Biochemist: The target is the pathogenicity island protein from Ureibacillus sinduriensis: MEALEHDEMARVNGLLIGITGLLYTCSVNRNSAVYIELINNEWVAWSETYESHKRNKYIKSKTIASGSTFEYVLSKLKRYLENIKKNAFALKR

The starting nanobody, numbered sequentially along its chain, is: EVQLVESGGGLVQAGESLRLSCAASGSRYGFNLMGWYRQPPGKQREGVAAISGRGTAFYAESVKGRFAISKANAKNTVYLQMNSLRPEDTAVYYCKVIGDMKEYWGQGTQVTVSS

Folding the sequences together gives this model.
């Protein structure tokens, strides 16, 4: 039941389900993606950055947030994604 | 358009191994997740294993230590090595990939493990 609730919260917030209750992801742009995973009873969100147009050419990763609840980590991820949108818009003017 | 070609299923006895392959084509940018789901007879589809763009592997608890997921980046192909198979691993196995904010599913391949 809890795992299905996390799936629903992820879906409503634009994430796709990798593994029910354990892993969620979405593309951010052409060269990056974000993930939320459950590892050792802790939720962790991180991003992966790839060479442009090549998700199979990994460059770096960055931890966005971690915490004991899915809701907390999801909220931090949402803020991170909103900041990326603002910065991308500002750079393009 | 993304297309997935699955292979490697079949009938085996408990304790034996199988290797599943899923070749993906039609993506300009590749995939941030590639993985395998299975649907046992009379049950709902469940996640088995997934691998991220950087190559981090994730497993359902029921298969940890027995299954290994990997990928060949140059071929956009994901593999599932299934060892120490049990009758409860009997299912239709589906490849799934996630990219460009969409998920794509393979047609499924039957794996049957007899005792």
């Amino acid at each position: 039941m809890e795992a299905l609730e996390h799936d629903e919260m992820a879906r409503v917030n634009g994430l796709l389900i990798g593994i029910t209750g354990l892993l969620y992801t979405c593309s951010v742009n052409r060269n990056s993606a974000v993930y939320i995973e459950l590892i050792n009873n802790e939720w962790v969100a991180w991003s992966e950055t790839y060479e442009s147009h090549k998700r199979n050419k990994y460059i770096k990763s960055k931890t966005i947030a971690s915490g004991s609840t899915f809701e907390y980590v999801l909220s931090k991820l949402k803020r991170y994604l909103e900041n990326i949108k603002k910065n991308a818009f500002a750079l393009k003017r | 358009e993304v297309q997935l070609v699955e292979s490697g299923g079949g009938l085996v006895q408990a304790g034996e191994s199988l290797r599943l392959s899923c070749a993906a084509s039609g993506s300009r940018y590749g995939f941030n997740l590639m993985g395998w789901y299975r649907q046992p007879p009379g049950k709902q589809r469940e996640g088995v294993a997934a691998i991220s763009g950087r190559g981090t592997a994730f497993y359902a608890e029921s298969v940890k230590g027995r299954f290994a997921i990997s990928k060949a980046n140059a071929k956009n192909t994901v593999y599932l090595q299934m060892n120490s198979l049990r009758p409860e691993d009997t299912a239709v196995y589906y490849c799934k990939v996630i990219g460009d904010m969409k998920e794509y599913w393979g047609q499924g391949t039957q794996v049957t493990v007899s005792s």

Structural biologist: All structures and effects on binding discussed here come from computational prediction, not from experiment.

Biochemist: What does F31I, in the binder's CDR1, do in the first round?

Structural biologist: It is inferior to the starting design by the score. F31 only grazes target R55, and isoleucine grazes target Y50 instead. The larger changes are elsewhere: binder Y29 loses its contact with target H53 and its backbone hydrogen bond to R55, and binder G53 loses a bond to target Y35. The phenylalanine may support the loop's shape.

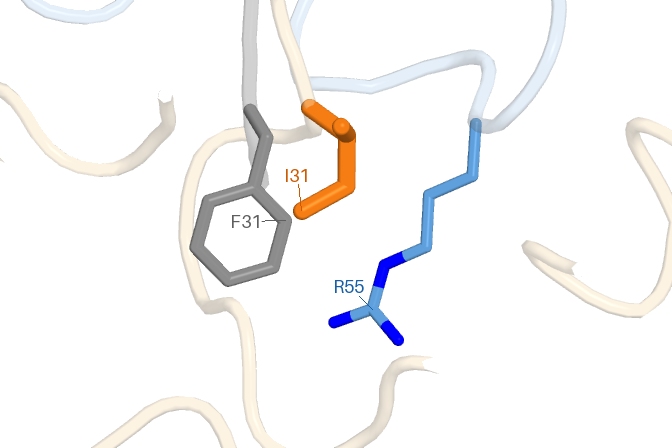
F31I near target R55, with the old side chain in gray, the new one in orange and target residues in blue. Dashes in these pictures mark polar contacts in a single prediction; the discussion ignores those that don't recur across predictions.

Biochemist: And S52V, in CDR2?

Structural biologist: By the score it is superior, and becomes the best design so far. Serine lies against target Y35 and hydrogen-bonds to target E48. Valine gives up that bond but touches both Y35 and target L23. A small hydrophobic group seems to suit this patch, even though binder F58 loses contact with target W46 and binder D100 loses its salt bridge to target R55.

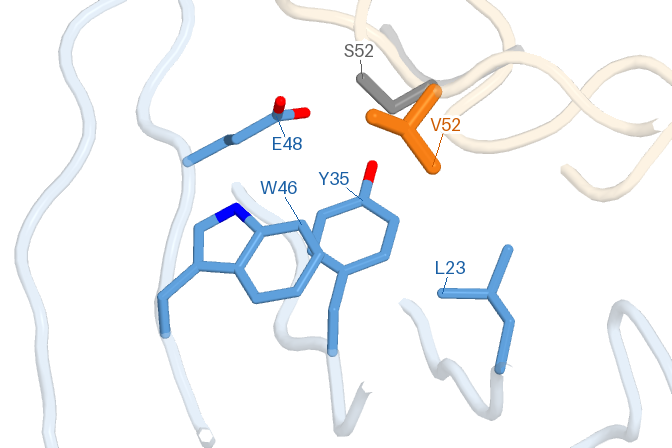
S52V with target L23, Y35, W46 and E48.

Biochemist: What about G53P, next door?

Structural biologist: The score is about level, so glycine stays. Its backbone hydrogen-bonds to target E48, whereas proline, which has no amide hydrogen to donate, rests against target Y50. One contact plausibly makes up for the other.

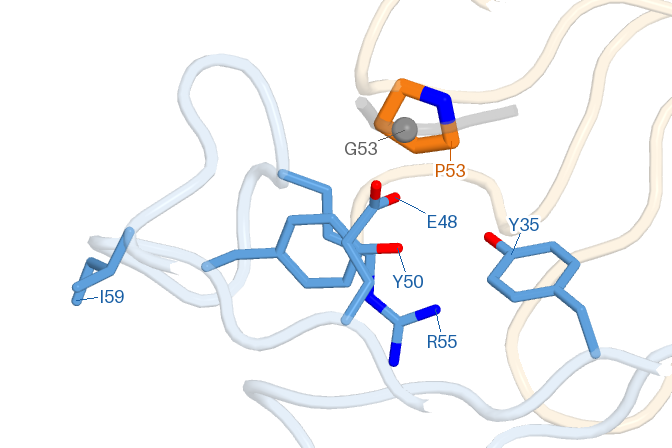
G53P with target Y35, E48, Y50 and R55.

Biochemist: Back in CDR1, how does N32Q fare?

Structural biologist: It proves superior by the score and is carried forward. Asparagine hydrogen-bonds to target T25 and S27, touches A33 and bonds to Y35 through its backbone. Glutamine keeps those and adds bonds to target R55 and the C26 backbone, perhaps thanks to its extra methylene. The salt bridge from binder D100 also returns, although binder Y29 and L33 lose contact with target R30 and T25, respectively.

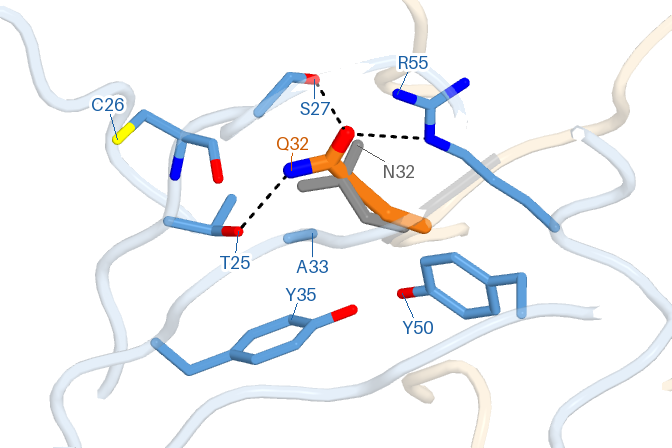
N32Q with target T25, C26, S27, A33, Y35 and R55.

Biochemist: What happens with F31I on this new background?

Structural biologist: The result is inferior by the score to the best design so far. Again a glancing contact moves from target R55 to Y50, and binder Y29 loses both target H53 and its backbone bond to R55, though it regains R30. Binder Q32 also loses its bond to R55. The repetition supports an indirect role for F31, which stays.

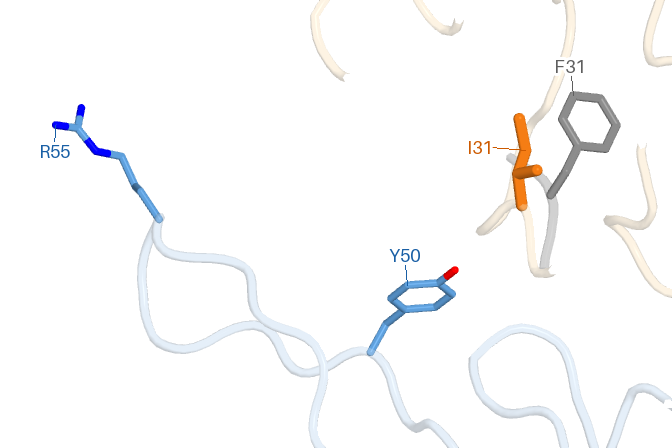
F31I with target Y50 and R55.

Biochemist: And the reversal V52S?

Structural biologist: It comes out inferior by the score, so valine remains. Both residues touch target Y35, and serine restores the hydrogen bond to target E48. Binder R54 gains a salt bridge to E48 and binder L33 regains target T25, while Q32 loses its bond to target R55. Those gains don't explain the decline, but both directions of the swap favor valine.

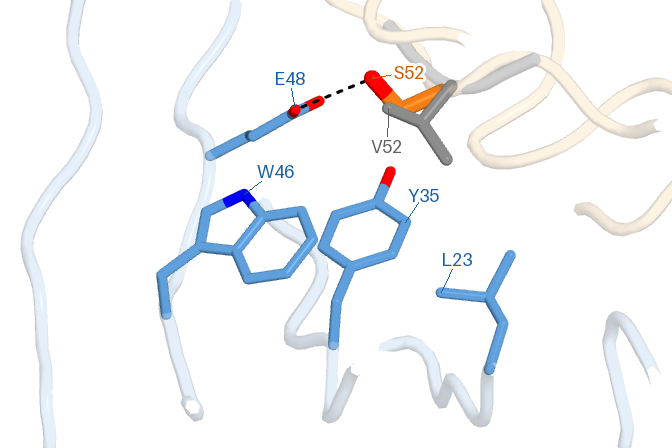
V52S with target L23, Y35, W46 and E48.

Biochemist: Moving to CDR3, what does D100E do?

Structural biologist: It leaves the score essentially unchanged, and aspartate is kept. D100 forms a salt bridge with target R55, while the longer glutamate only brushes target S27, R30 and R55. Binder Q32 loses its R55 bond too, so neither link to that arginine appears essential.

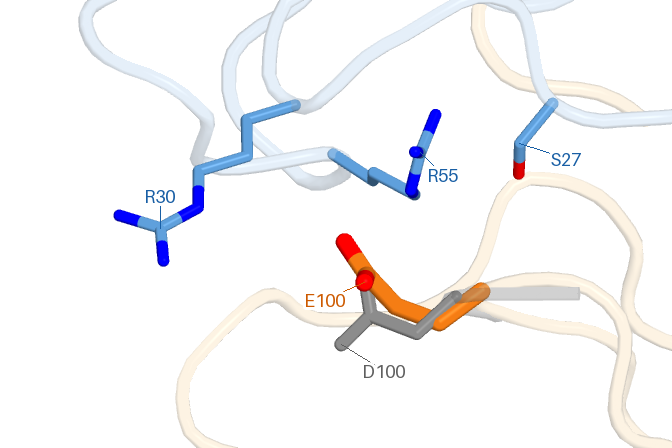
D100E with target S27, R30 and R55.

Biochemist: How about V52Y in CDR2?

Structural biologist: That design is far inferior by the score and is dropped. Valine touches target Y35, whereas tyrosine spreads across target L23, Y35, E37 and W46 and hydrogen-bonds to E37. Around it, binder G53 switches its backbone bond from target E48 to Y35, binder Y37 loses contact with target G18, and Q32 loses target R55. I infer that the ring is too bulky to fit without disturbing its neighbors, despite its added contacts.

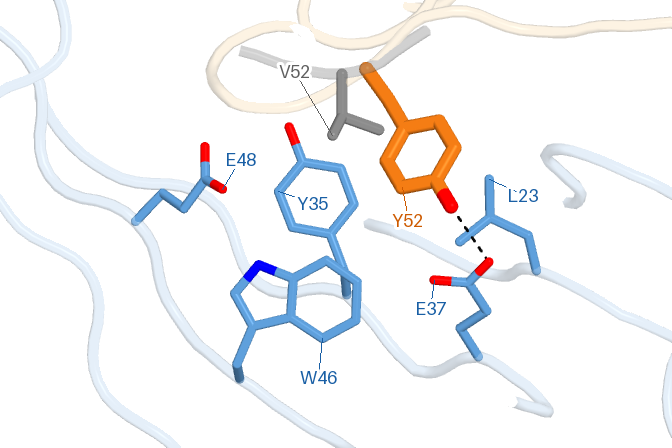
V52Y with target L23, Y35, E37, W46 and E48.

Biochemist: The next round pairs R54S in CDR2 with G99Q in CDR3. What happens?

Structural biologist: Together they are superior by the score, giving a new best design so far. Arginine lies along target W46, E48 and Y58 and hydrogen-bonds to S61. Serine gives up W46 and S61, keeps Y58 and the backbone bond to E48, and adds its own hydrogen bond to E48. Neither glycine nor glutamine at 99 holds a lasting target contact. Nearby, binder M101 gains target L15, while a few contacts elsewhere lapse, including binder Y29's backbone bond to target R55. Either substitution, or both, could be responsible.

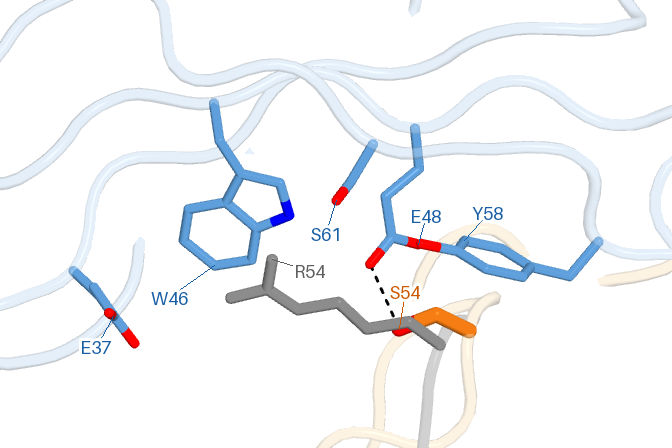
R54S with target W46, E48, Y58 and S61.

Biochemist: What comes of M101Q, in CDR3?

Structural biologist: The score hardly moves, and methionine stays. It lies against target L15, L16, C26 and S27, with a backbone bond to S27. Glutamine keeps L16, C26 and that bond, and adds hydrogen bonds to S27 and the target's G14 backbone. Polar contacts apparently compensate for the reduced hydrophobic contact.

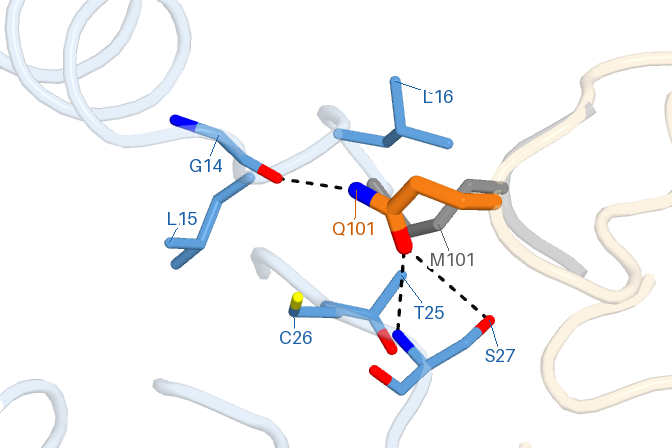
M101Q with target G14, L15, L16, C26 and S27.

Biochemist: And G53P, now that serine sits at 54?

Structural biologist: It roughly ties by the score and is not adopted. Proline again trades the backbone bond to target E48 for contact with target Y50. Binder V52 picks up E48, but S54 loses target Y58, and Q32 and M101 each lose a bond to target S27. The interface seems able to absorb this rearrangement.

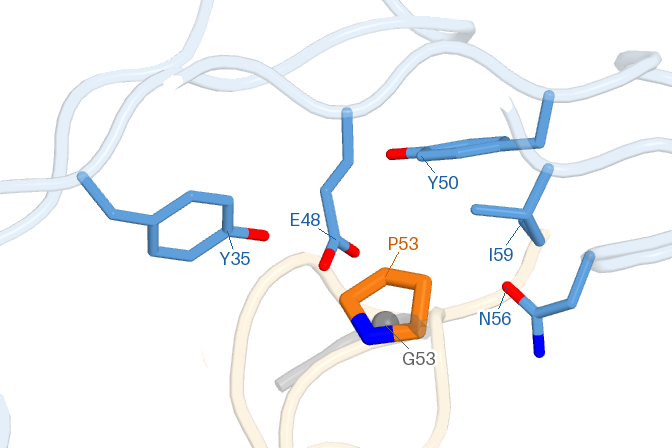
G53P with target Y35, E48, Y50 and N56.

Biochemist: What about A50Y, also in CDR2?

Structural biologist: By the score it is far inferior, so alanine is retained. Alanine sits against target I19, whereas tyrosine meets target G18 and L23, and the whole binder shifts. Binder L33 loses target L23, and Q32 leaves target T25 and A33 for bonds to target N29, S32 and Y50. Most likely the ring has no room in the original orientation.

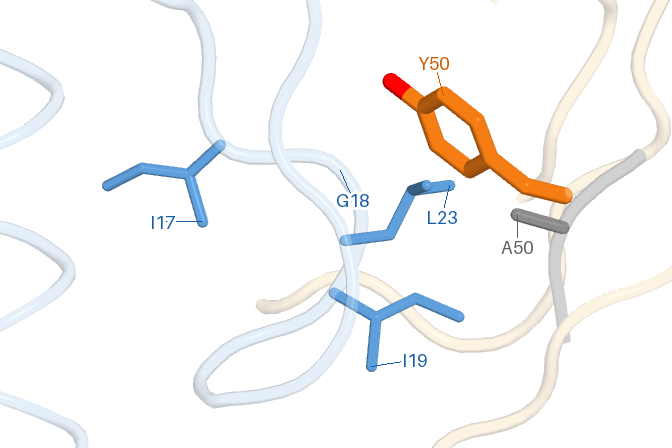
A50Y with target I17, G18, I19 and L23.

Biochemist: How does Q99K do in CDR3?

Structural biologist: There is no real difference in the score, and glutamine stays. Glutamine has no persistent partner on the target, while lysine hydrogen-bonds to the backbone of target R30. That loop contact may be too exposed to water to add much.

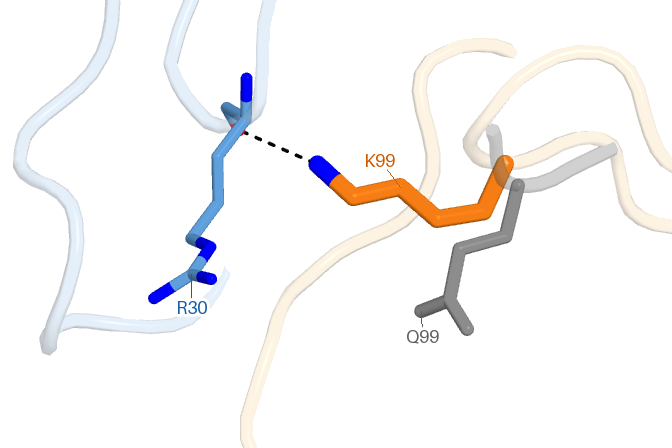
Q99K with target R30.

Biochemist: And M101V?

Structural biologist: This is about even by the score too, so methionine remains. Valine only skims target L16, giving up methionine's contacts with target L15, C26 and S27. Binder I98 regains target T25, and Q32 swaps its bond to target S27 for one to the C26 backbone. With glutamine and valine both tolerated, methionine's broad contact looks dispensable.

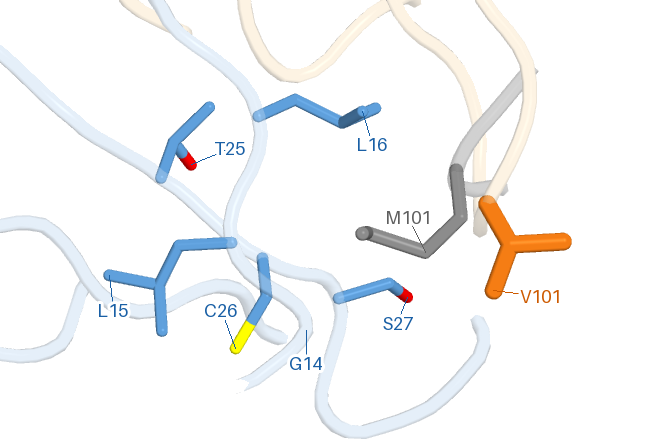
M101V with target L15, L16, C26 and S27.

Biochemist: What if Q32N in CDR1 is combined with G53P in CDR2?

Structural biologist: The pair is on a par by the score with the best design so far, and neither is kept. Like glutamine, asparagine bonds to target T25, S27 and Y35. It loses A33 but reaches target R55 and the C26 backbone. Proline exchanges glycine's bond to target E48 for contact with target Y50 and R55. Since asparagine makes the bonds that glutamine added earlier, length alone can't explain that earlier gain, which may depend on the surrounding residues.

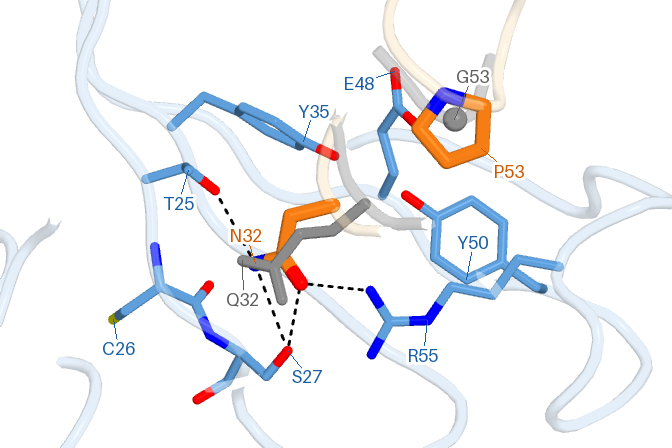
Q32N and G53P with target T25, C26, S27, E48, Y50 and R55.

Biochemist: And R28Q in CDR1 together with E103I in CDR3?

Structural biologist: The combination is inferior by the score and is set aside. Binder R28 bonds through its backbone to target R55, while glutamine loses that bond and only grazes target H53. Glutamate and isoleucine at 103 both lie against target L16, and binder M101 loses target L15. The lost backbone bond could matter, but the two substitutions can't be separated.

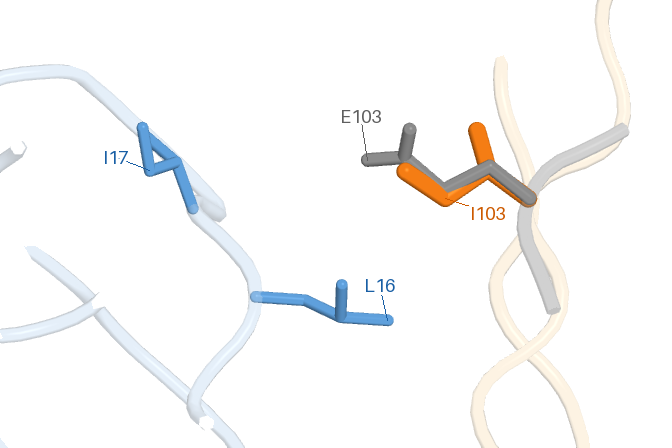
E103I with target L16 and I17.

Biochemist: Which design is best overall?

Structural biologist: The one carrying N32Q, S52V, R54S and G99Q. It is far superior to the start by the score, and its interface is predicted with confidence. Its sequence is: EVQLVESGGGLVQAGESLRLSCAASGSRYGFQLMGWYRQPPGKQREGVAAIVGSGTAFYAESVKGRFAISKANAKNTVYLQMNSLRPEDTAVYYCKVIQDMKEYWGQGTQVTVSS

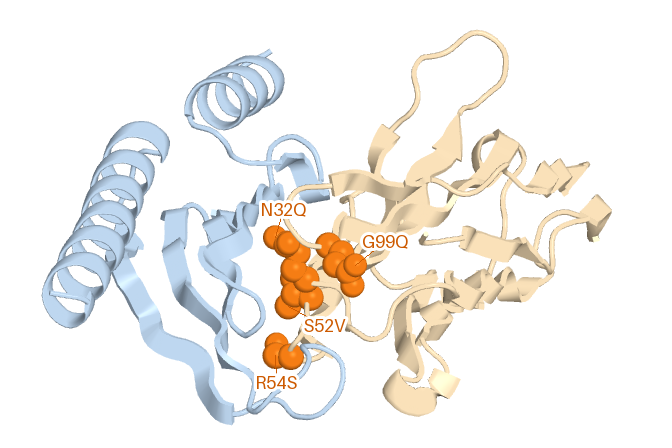
The final complex, with the target in pale blue, the binder in pale orange and the side chains that differ from the start as orange spheres.

Biochemist: So what does this target want from a binder?

Structural biologist: The predictions favor a close fit against its strands. Binder position 32 suits an amide, with glutamine ahead in the direct comparison, bonding to target T25 and S27. Position 52 prefers a small hydrophobic side chain against target Y35, and position 50 a small one against target I19. Serine at 54, bonding to target E48, is favored in company with Q99.

Binder L33 and F58 cover target L23, I98 touches target L16, and Y37 and K96 bond to the target backbone at G18 and I17, though none of these was varied. Positions 53, 99, 100 and 101 tolerate the alternatives tried.

For predicted binding, avoid tyrosine at 50 or 52, isoleucine in place of F31, and the pairing of R28Q with E103I. The modelled interface rewards side chains that fit the available space more than those that simply add contacts.